Reshaping a nanobody against a PAS domain S-box protein

The surface covered by this nanobody lay across helix and strand on a PAS domain S-box protein from Thermodesulfobacterium thermophilum. It was a heavily charged patch, with arginines and lysines set among glutamates and a tyrosine.

The target sequence, possibly a single domain of the protein, was: MGISELQTKEWAHFKDIAKAILEAPSVGVLIYQENIVYANKFFLELIGYSLEELNRMSILDIFPLEEREYIKSVKERRLRGERFTRVYKELKILRKTGEIRYTLTFANTITYQGKPAGFVVLIDITRQKRLENIVLML

The starting nanobody was: EVQLVESGGGLVQAGGSLRLSCVASGISIGGNELAWYRQPPGNERDWVATIADDKTYYADSVKGRFTVSRDNAKNTLYLQMNSLEPEDTATYYCWDQDEQIWGQGTLVTVSS

This is the structural model for those sequences.
């Protein structure tokens, strides 16, 4: 038994784990370069666009106007190959309908198909955020 | 206890300059990604500038007029604001991305 047989077994298990994460309900996953090039089913349902629509849009279009300059700066840094991780405790995104959703978002820079890309995992926290706002008003 | 405290805000005429300071305590800012944000009256908080290591990044509306810098020996982040315009009126906040903390803000008012 060689190293490649052990690595093959680990990769098979890793692929199963990765598939379960990507299919998990309530977890959005996307990869972007100039535009979004991968999105899991949950993210597409959350944002209200098809992947084909997202492929024709700037990633900035899924953000409210006040977020866009910052997001543009982050995108440009990652696409130039700068590697960094960010956690956003409350990032606003804009659905196709125009509705604002609040997310807990993890993002880092990865290599995707030989080029730098943004990798994003997010959870929709809009219900929790709205409940917190009611408590603060009391 | 980790704190960021902004200072240097005030009233200034259009075309004028101000220098904002953000002093950190309870942490060292060396190696951290730091930023300035501003919140105009009645509006959302907008990104202004970021400093990460030796690199600086700016919102388009402030490029060429604002300069972000830091002095690690004084544990202080700076924002030099030149050629101020009434649209620059806002409360300015410093942000430490690594610690995920905000300062309390300093008000800048630019009159015409």
């Amino acid at each position: 038994m060689g190293i490649s047989e052990l690595q093959t077994k680990e990769w098979a298990h890793f692929k199963d784990i990765a598939k379960a994460i990507l299919e998990a309900p309530s977890v959005g996953v996307l990869i972007y370069q100039e535009n979004i090039v991968y999105a899991n089913k949950f993210f597409l349902e959350l944002i209200g666009y098809s992947l084909e629509e997202l492929n024709r849009m700037s990633i900035l279009d899924i953000f409210p106007l006040e977020e866009r300059e910052y997001i543009k700066s982050v995108k440009e840094r990652r696409l130039r190959g700068e590697r960094f991780t960010r956690v956003y405790k409350e990032l606003k995104i804009l659905r196709k309908t125009g509705e604002i959703r609040y997310t807990l978002t993890f993002a880092n820079t990865i290599t995707y198909q030989g080029k730098p890309a943004g990798f994003v995992v997010l959870i929709d926290i809009t219900r929790q955020k709205r409940l917190e706002n009611i408590v603060l008003m009391l | 206890e980790v704190q960021l405290v902004e200072s240097g805000g005030g009233l200034v005429q259009a075309g004028g300059s101000l220098r904002l300071s953000c002093v950190a305590s309870g942490i060292s800012i060396g190696g951290n990604e730091l930023a300035w944000y501003r919140q105009p009256p009645g509006n959302e908080r907008d990104w202004v500038a970021t400093i990460a290591d030796d690199k600086t990044y700016y919102a388009d509306s402030v490029k060429g007029r604002f300069t972000v810098s830091r002095d690690n020996a004084k544990n202080t982040l700076y924002l030099q604001m030149n050629s101020l315009e009434p649209e620059d009126t806002a409360t300015y906040y410093c942000w430490d991305q690594d610690e995920q903390i905000w300062g309390q803000g300093t008000l800048v008012t630019v009159s015409s």

Residues are numbered sequentially along each chain, without an antibody numbering scheme. Every structure here, and every gain, loss or lack of change in binding, was estimated by computer rather than measured.

At the start, the binder's framework residue W47 lay against the target's helical E69, Y70 and S73. The binder's E44 paired with target K92, and its D60 made a backbone hydrogen bond to E69, though both sat near like charges. The CDR loops reached target R77, E82, R86 and V87. A script chose the swaps, making each design from the best so far, called the parent.

The first design changed K to S at position 55 in CDR2 and Q to F at position 97 in CDR3. K55 had no lasting contact, while Q97 rested on target R86. This variant was predicted to be better able to bind, and it became the parent. S55 stayed clear of the target, but F97 lay against Y70 as well as R86. An aromatic ring suits both a tyrosine and the flat end of an arginine, making F97 the likelier contributor, although neither swap was tested alone.

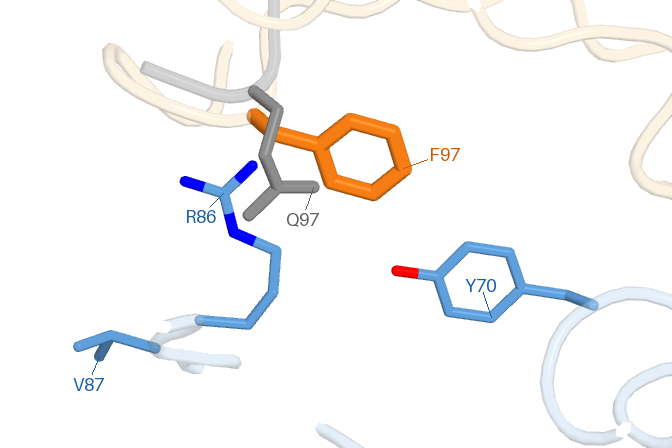
Q to F at position 97 near target Y70, R86 and V87, with the old side chain gray, the new one orange and target residues blue. Only one of the repeated predictions is pictured each time, with dashes for its possible hydrogen bonds; the text counts only contacts that most of the models share.

The next design changed E to D at position 33 in CDR1 and F to R at position 97. E33 had formed salt bridges with target R77 and R86, and F97 had touched Y70 and R86. The substitutions sharply reduced predicted affinity and were dropped. No reliable pose emerged, but the shorter aspartate may have struggled to reach the arginines, and R97 would have brought positive charge close to R86.

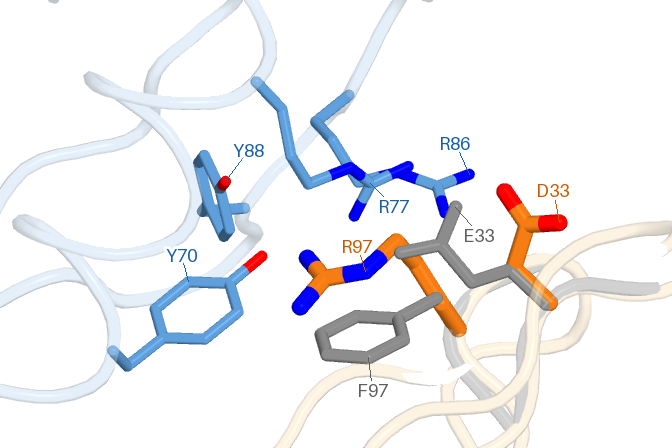
F to R at position 97 and E to D at position 33, overlaid on the parent's pose near target Y70, R77 and R86.

Another design swapped A to F at position 59 in CDR2 and E to D at position 99 in CDR3. A59 had grazed target E69, and E99 had no stable partner. Introducing the pair was expected to lower binding greatly, so the parent stayed. The binder could not be placed with confidence. A bulky, nonpolar ring may have been a poor neighbor for E69, though an effect on the shape of CDR3 was also possible.

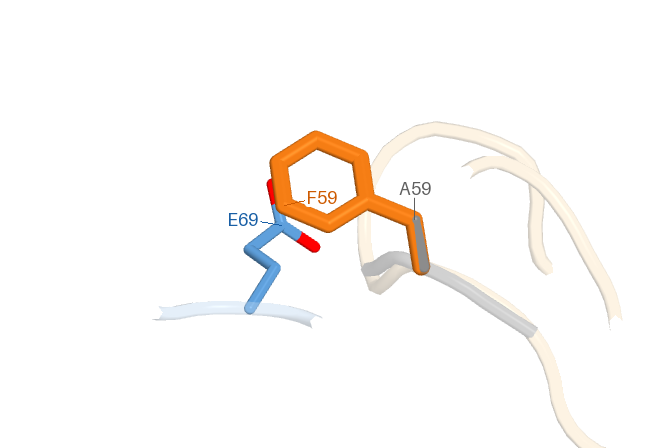
A to F at position 59, overlaid on the parent's pose beside target E69.

In CDR3, E to H at position 99 was then combined with Q to V at position 100. E99 had made no regular contact, whereas Q100 hydrogen-bonded to the backbone of target V87 and K89 and leaned on K89. The computed outcome was a much less stable complex, and the swaps were discarded. H99 found no partner, and V100 kept only the packing against K89. Valine's side chain cannot hydrogen-bond, which probably cost the binder its hold on that backbone.

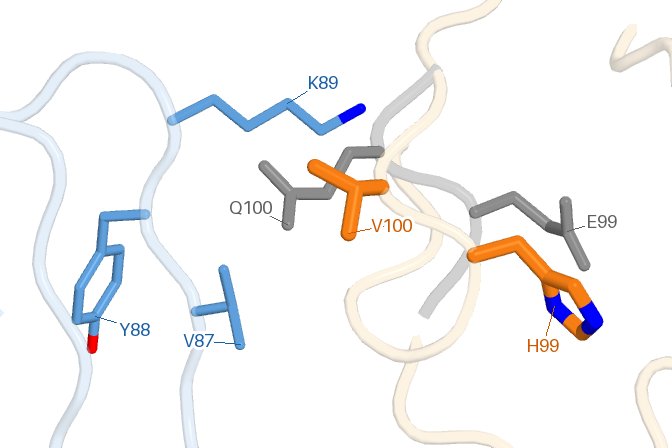
Q to V at position 100 and E to H at position 99, with target V87, Y88 and K89.

Next came D to S at position 54 in CDR2 and D to S at position 98 in CDR3. D54 had no persistent contact, and D98 formed a salt bridge with target R86. With these swaps made, the binder was predicted to grip more tightly than the parent, which it replaced. Neither serine engaged the target steadily, so the contacts did not explain the gain. The D98 salt bridge was apparently dispensable, perhaps because the binder's E33 already paired with R86.

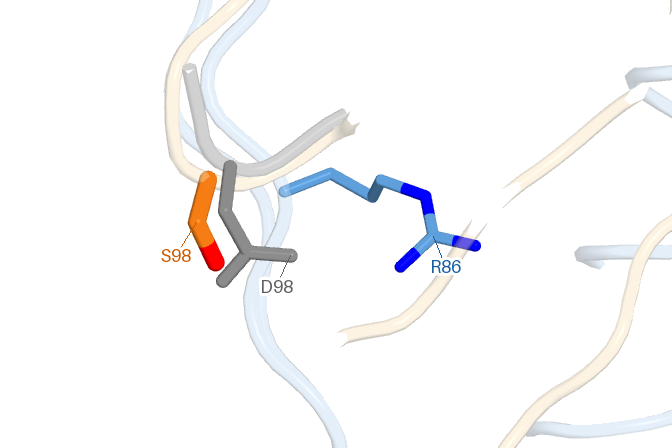
D to S at position 98 beside target R86.

The following design changed E to K at position 33 and T to S at position 50 in CDR2. E33 had bridged target R77 and R86, while T50 only brushed R77. Modeling suggested far looser binding than the parent's, and neither swap was kept. No dependable pose was found. A lysine facing arginines would replace attraction with repulsion, a more obvious suspect than the loss of threonine's methyl group.

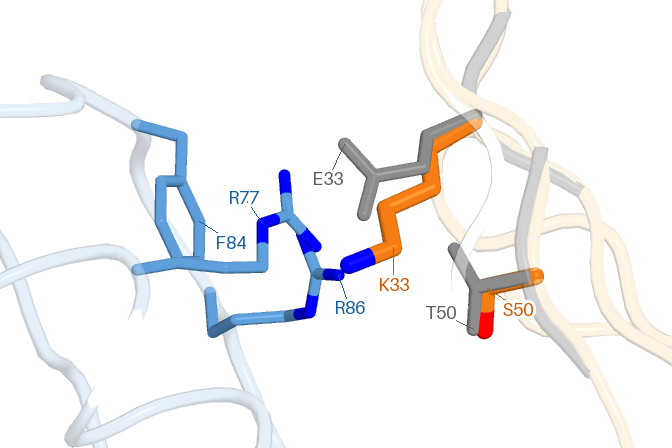
E to K at position 33 and T to S at position 50, overlaid on the parent's pose near target R77 and R86.

E to V at position 33 was then paired with A to P at position 52 in CDR2. E33 had been the charged partner of target R77 and R86, and A52 lightly touched R77. The variant was predicted to be much less able to bind and was set aside. Its placement was uncertain. Valine offered the arginines no countercharge, and proline may also have strained the loop.

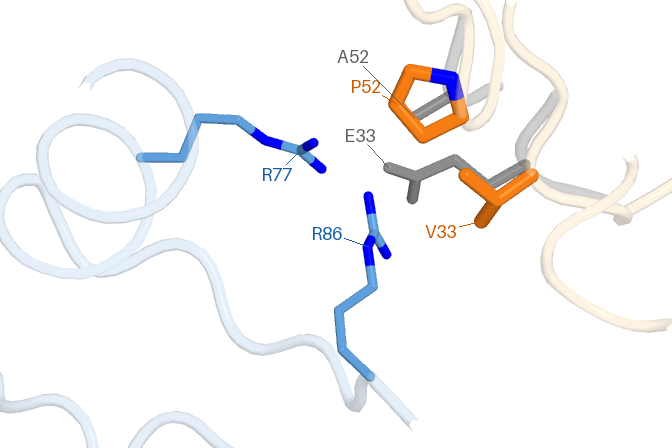
E to V at position 33 and A to P at position 52, overlaid on the parent's pose near target R77 and R86.

Within CDR2, the next design swapped Y to H at position 57 and A to Y at position 59. Y57 had lain against target R77 and hydrogen-bonded to E82, while A59 just reached E69. These substitutions cut predicted affinity steeply, leaving the parent in place. H57 touched and hydrogen-bonded to R77 but no longer bonded to E82. Y59 pressed against E69, and the binder's D60 lost its backbone hydrogen bond there. The new contacts seemed poor compensation for those lost.

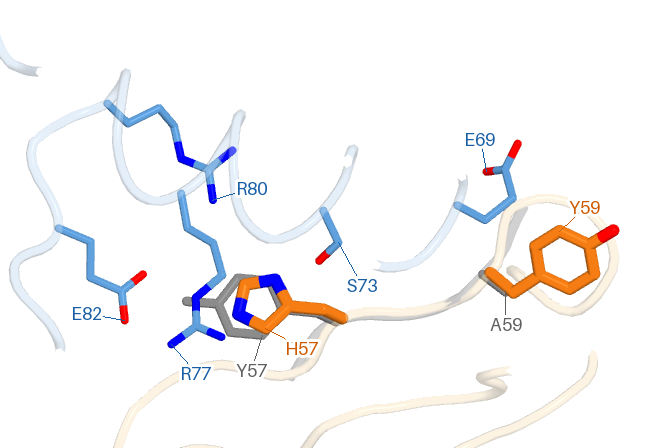
Y to H at position 57 and A to Y at position 59, with target E69, R77 and E82.

Another design changed Y to I at position 57 and F to W at position 97. Y57 had contacted target R77 and E82, and F97 had rested on Y70 and R86. Introducing both was expected to lower binding substantially, so they were dropped. The model gave no trustworthy pose. Isoleucine lacked the ring and hydroxyl that had suited R77 and E82, and tryptophan may have been too large for its site.

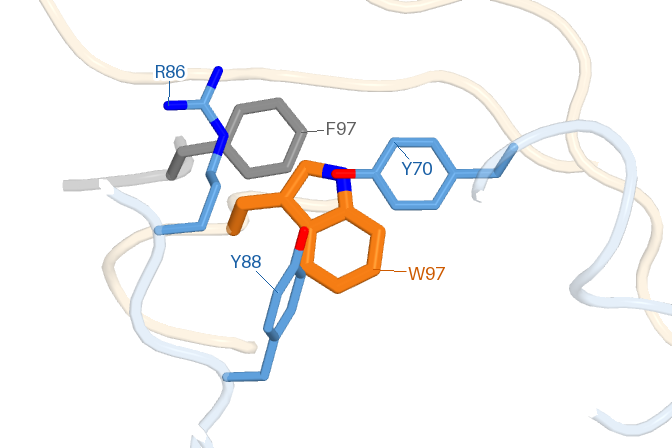
F to W at position 97, with target Y70, R86 and Y88.

The same sites then received Y to V at position 57 and F to Y at position 97, replacing the side chain that spanned target R77 and E82 and the one that met Y70 and R86. The calculated result was a strongly destabilized complex, and the parent was retained. Again the pose was unresolved. Valine could not hydrogen-bond to E82, which might have accounted for the loss, so tyrosine at position 97 could not be judged separately.

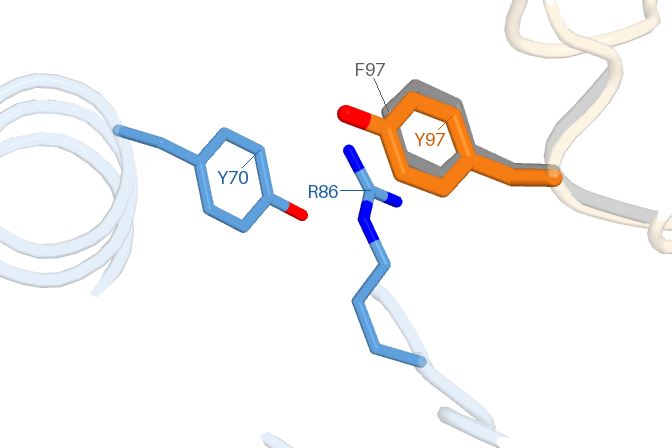
F to Y at position 97, overlaid on the parent's pose near target Y70 and R86.

Next came N to H at position 32 in CDR1 and A to K at position 59. N32 had no consistent contact, and A59 skimmed target E69. Once these swaps were made, the binder was expected to hold the target more tightly, and it became the parent. H32 remained unengaged, while K59 lay along E69 and formed a salt bridge with it. A flexible, positive side chain plausibly suited this glutamate better than the rings tried earlier, and may have offset the binder's negative D60 next door. A contribution from H32 could not be excluded.

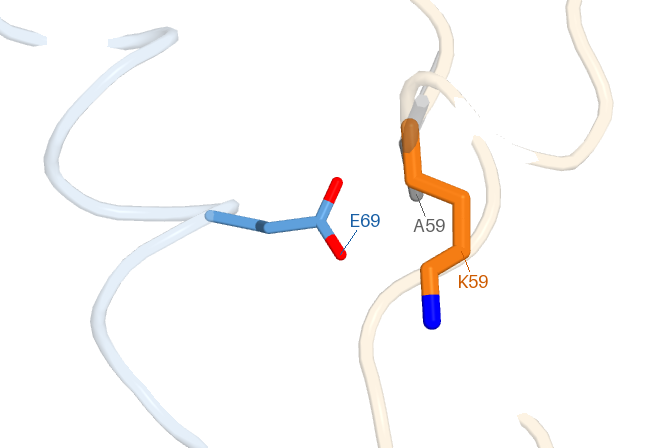
A to K at position 59 beside target E69.

The following design changed T to W at position 50 and K to Q at position 59. T50 had brushed target R77 and R86, and K59 had paired with E69. The calculations pointed to much looser binding than the parent's, so neither swap went forward. No convincing pose was obtained. Tryptophan may have crowded the arginines, while neutral glutamine could not preserve the salt bridge.

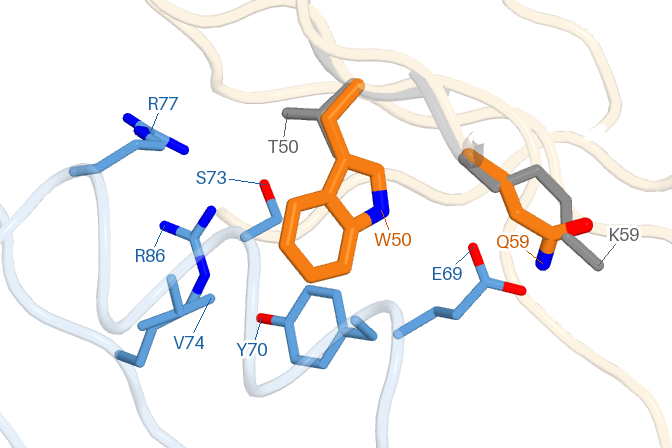
T to W at position 50 and K to Q at position 59, overlaid on the parent's pose near target E69, R77 and R86.

E to H at position 33 was then combined with T to D at position 50. E33 had paired with target R77 and R86, both of which T50 touched faintly. This variant was predicted to be far less able to bind and was discarded. H33 lay against R86 and hydrogen-bonded to it, D50 formed a salt bridge with R77, and the binder's D60 lost its backbone bond to E69. Dividing the glutamate's job between other residues apparently failed to reproduce its fit.

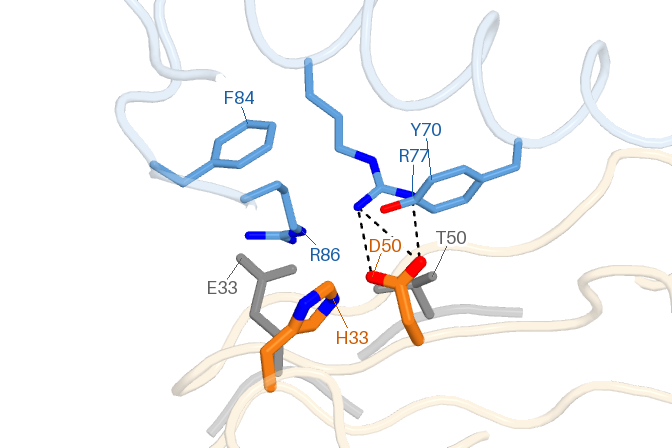
E to H at position 33 and T to D at position 50, with target Y70, R77 and R86.

Another design swapped T to P at position 50 and Y to Q at position 57. T50 had sat at the edge of target R77 and R86, while Y57 engaged R77 and E82. The substitutions greatly reduced computed affinity, and the parent stood. The binder found no well-defined position. Proline may have distorted the backbone, and glutamine, although polar, lacked tyrosine's broad face for R77.

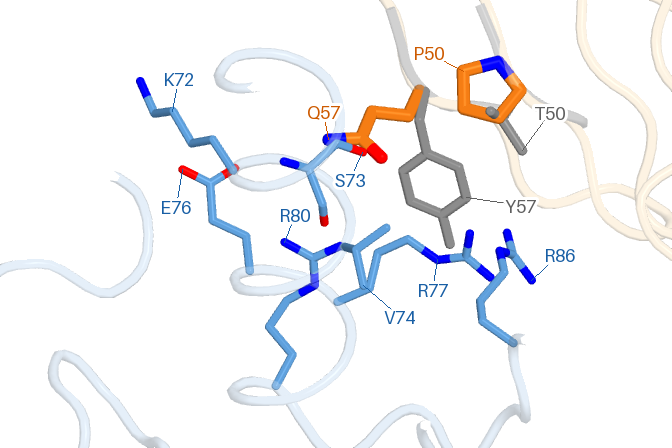
Y to Q at position 57 and T to P at position 50, overlaid on the parent's pose near target S73, R77 and R86.

Y to V at position 57 returned, now with F to L at position 97. Y57 had touched target R77 and bonded to E82, and F97 had lain on Y70 and R86. Introducing the pair was predicted to lower binding drastically, and it was not kept. V57 still touched R77, L97 still met Y70 and R86, and the binder's S55 took over hydrogen bonding to E82. However, its D60 lost the backbone bond to E69, and its D46 came near that like-charged residue. The smaller side chains may have let the binder shift unfavorably.

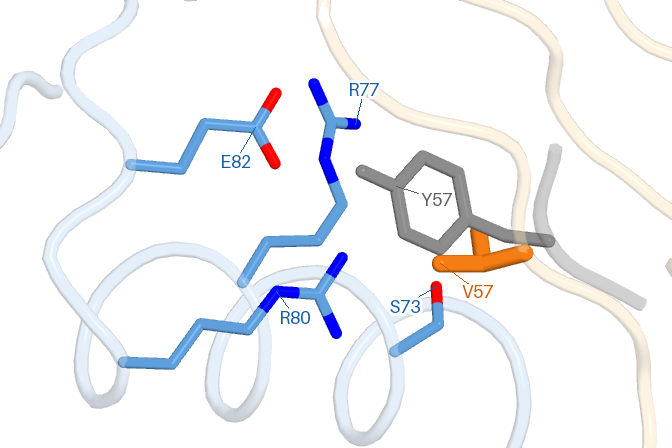
Y to V at position 57, with target S73, R77, R80 and E82.

The next design changed E to Q at position 33 and Y to R at position 57. E33 had formed salt bridges with target R77 and R86, and Y57 had contacted R77 and E82. The predicted outcome was a severely destabilized complex, so the parent remained. No pose could be assigned reliably. Glutamine kept glutamate's length without its charge, and R57 would have added positive charge beside R77, so both swaps probably worked against the site.

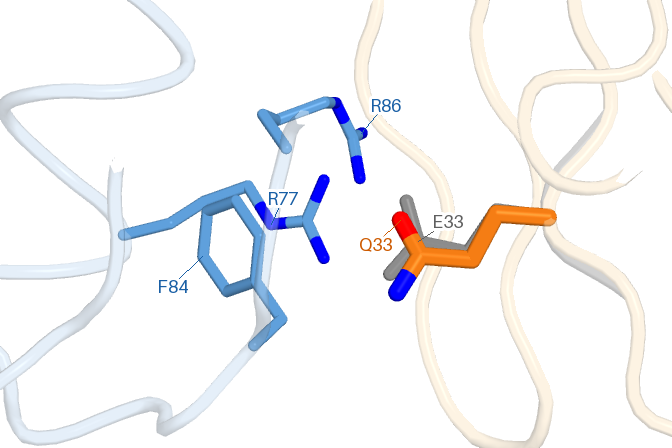
E to Q at position 33, overlaid on the parent's pose near target R77, F84 and R86.

The best design overall was the one that introduced H32 and K59, carrying forward S54, S55, F97 and S98. It was predicted to bind far better than the starting nanobody, with a confidently modeled interface.

Its sequence was: EVQLVESGGGLVQAGGSLRLSCVASGISIGGHELAWYRQPPGNERDWVATIADSSTYYKDSVKGRFTVSRDNAKNTLYLQMNSLEPEDTATYYCWDFSEQIWGQGTLVTVSS

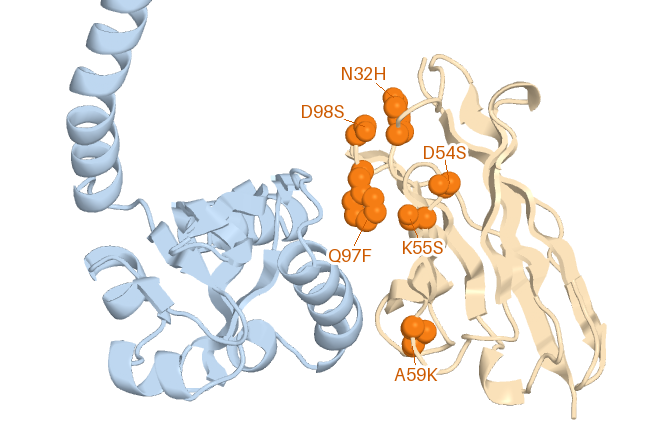
The final complex, with the target pale blue, the binder pale orange and side chains differing from the start shown as orange spheres.

Taken together, the predictions favored a binder with glutamate at position 33 to pair with target R77 and R86, and tyrosine at 57 to cover R77 and bond to E82. They favored lysine at 59 for target E69, phenylalanine at 97 for Y70 and R86, and glutamine at 100 for the backbone of V87. The binder's W47 against the helix and its D60 backbone bond to E69 completed the hold, though neither residue was varied.

Because swaps always came in pairs, each preference was an inference. The predictions argued against shortening, neutralizing or reversing the charge of the binder's E33, replacing Y57, putting rings at 59, or trading away T50, F97 or Q100. Nor did they reward every acid placed near the target's arginines: they favored a well-placed glutamate flanked by aromatic rings, with a positive charge reserved for target E69.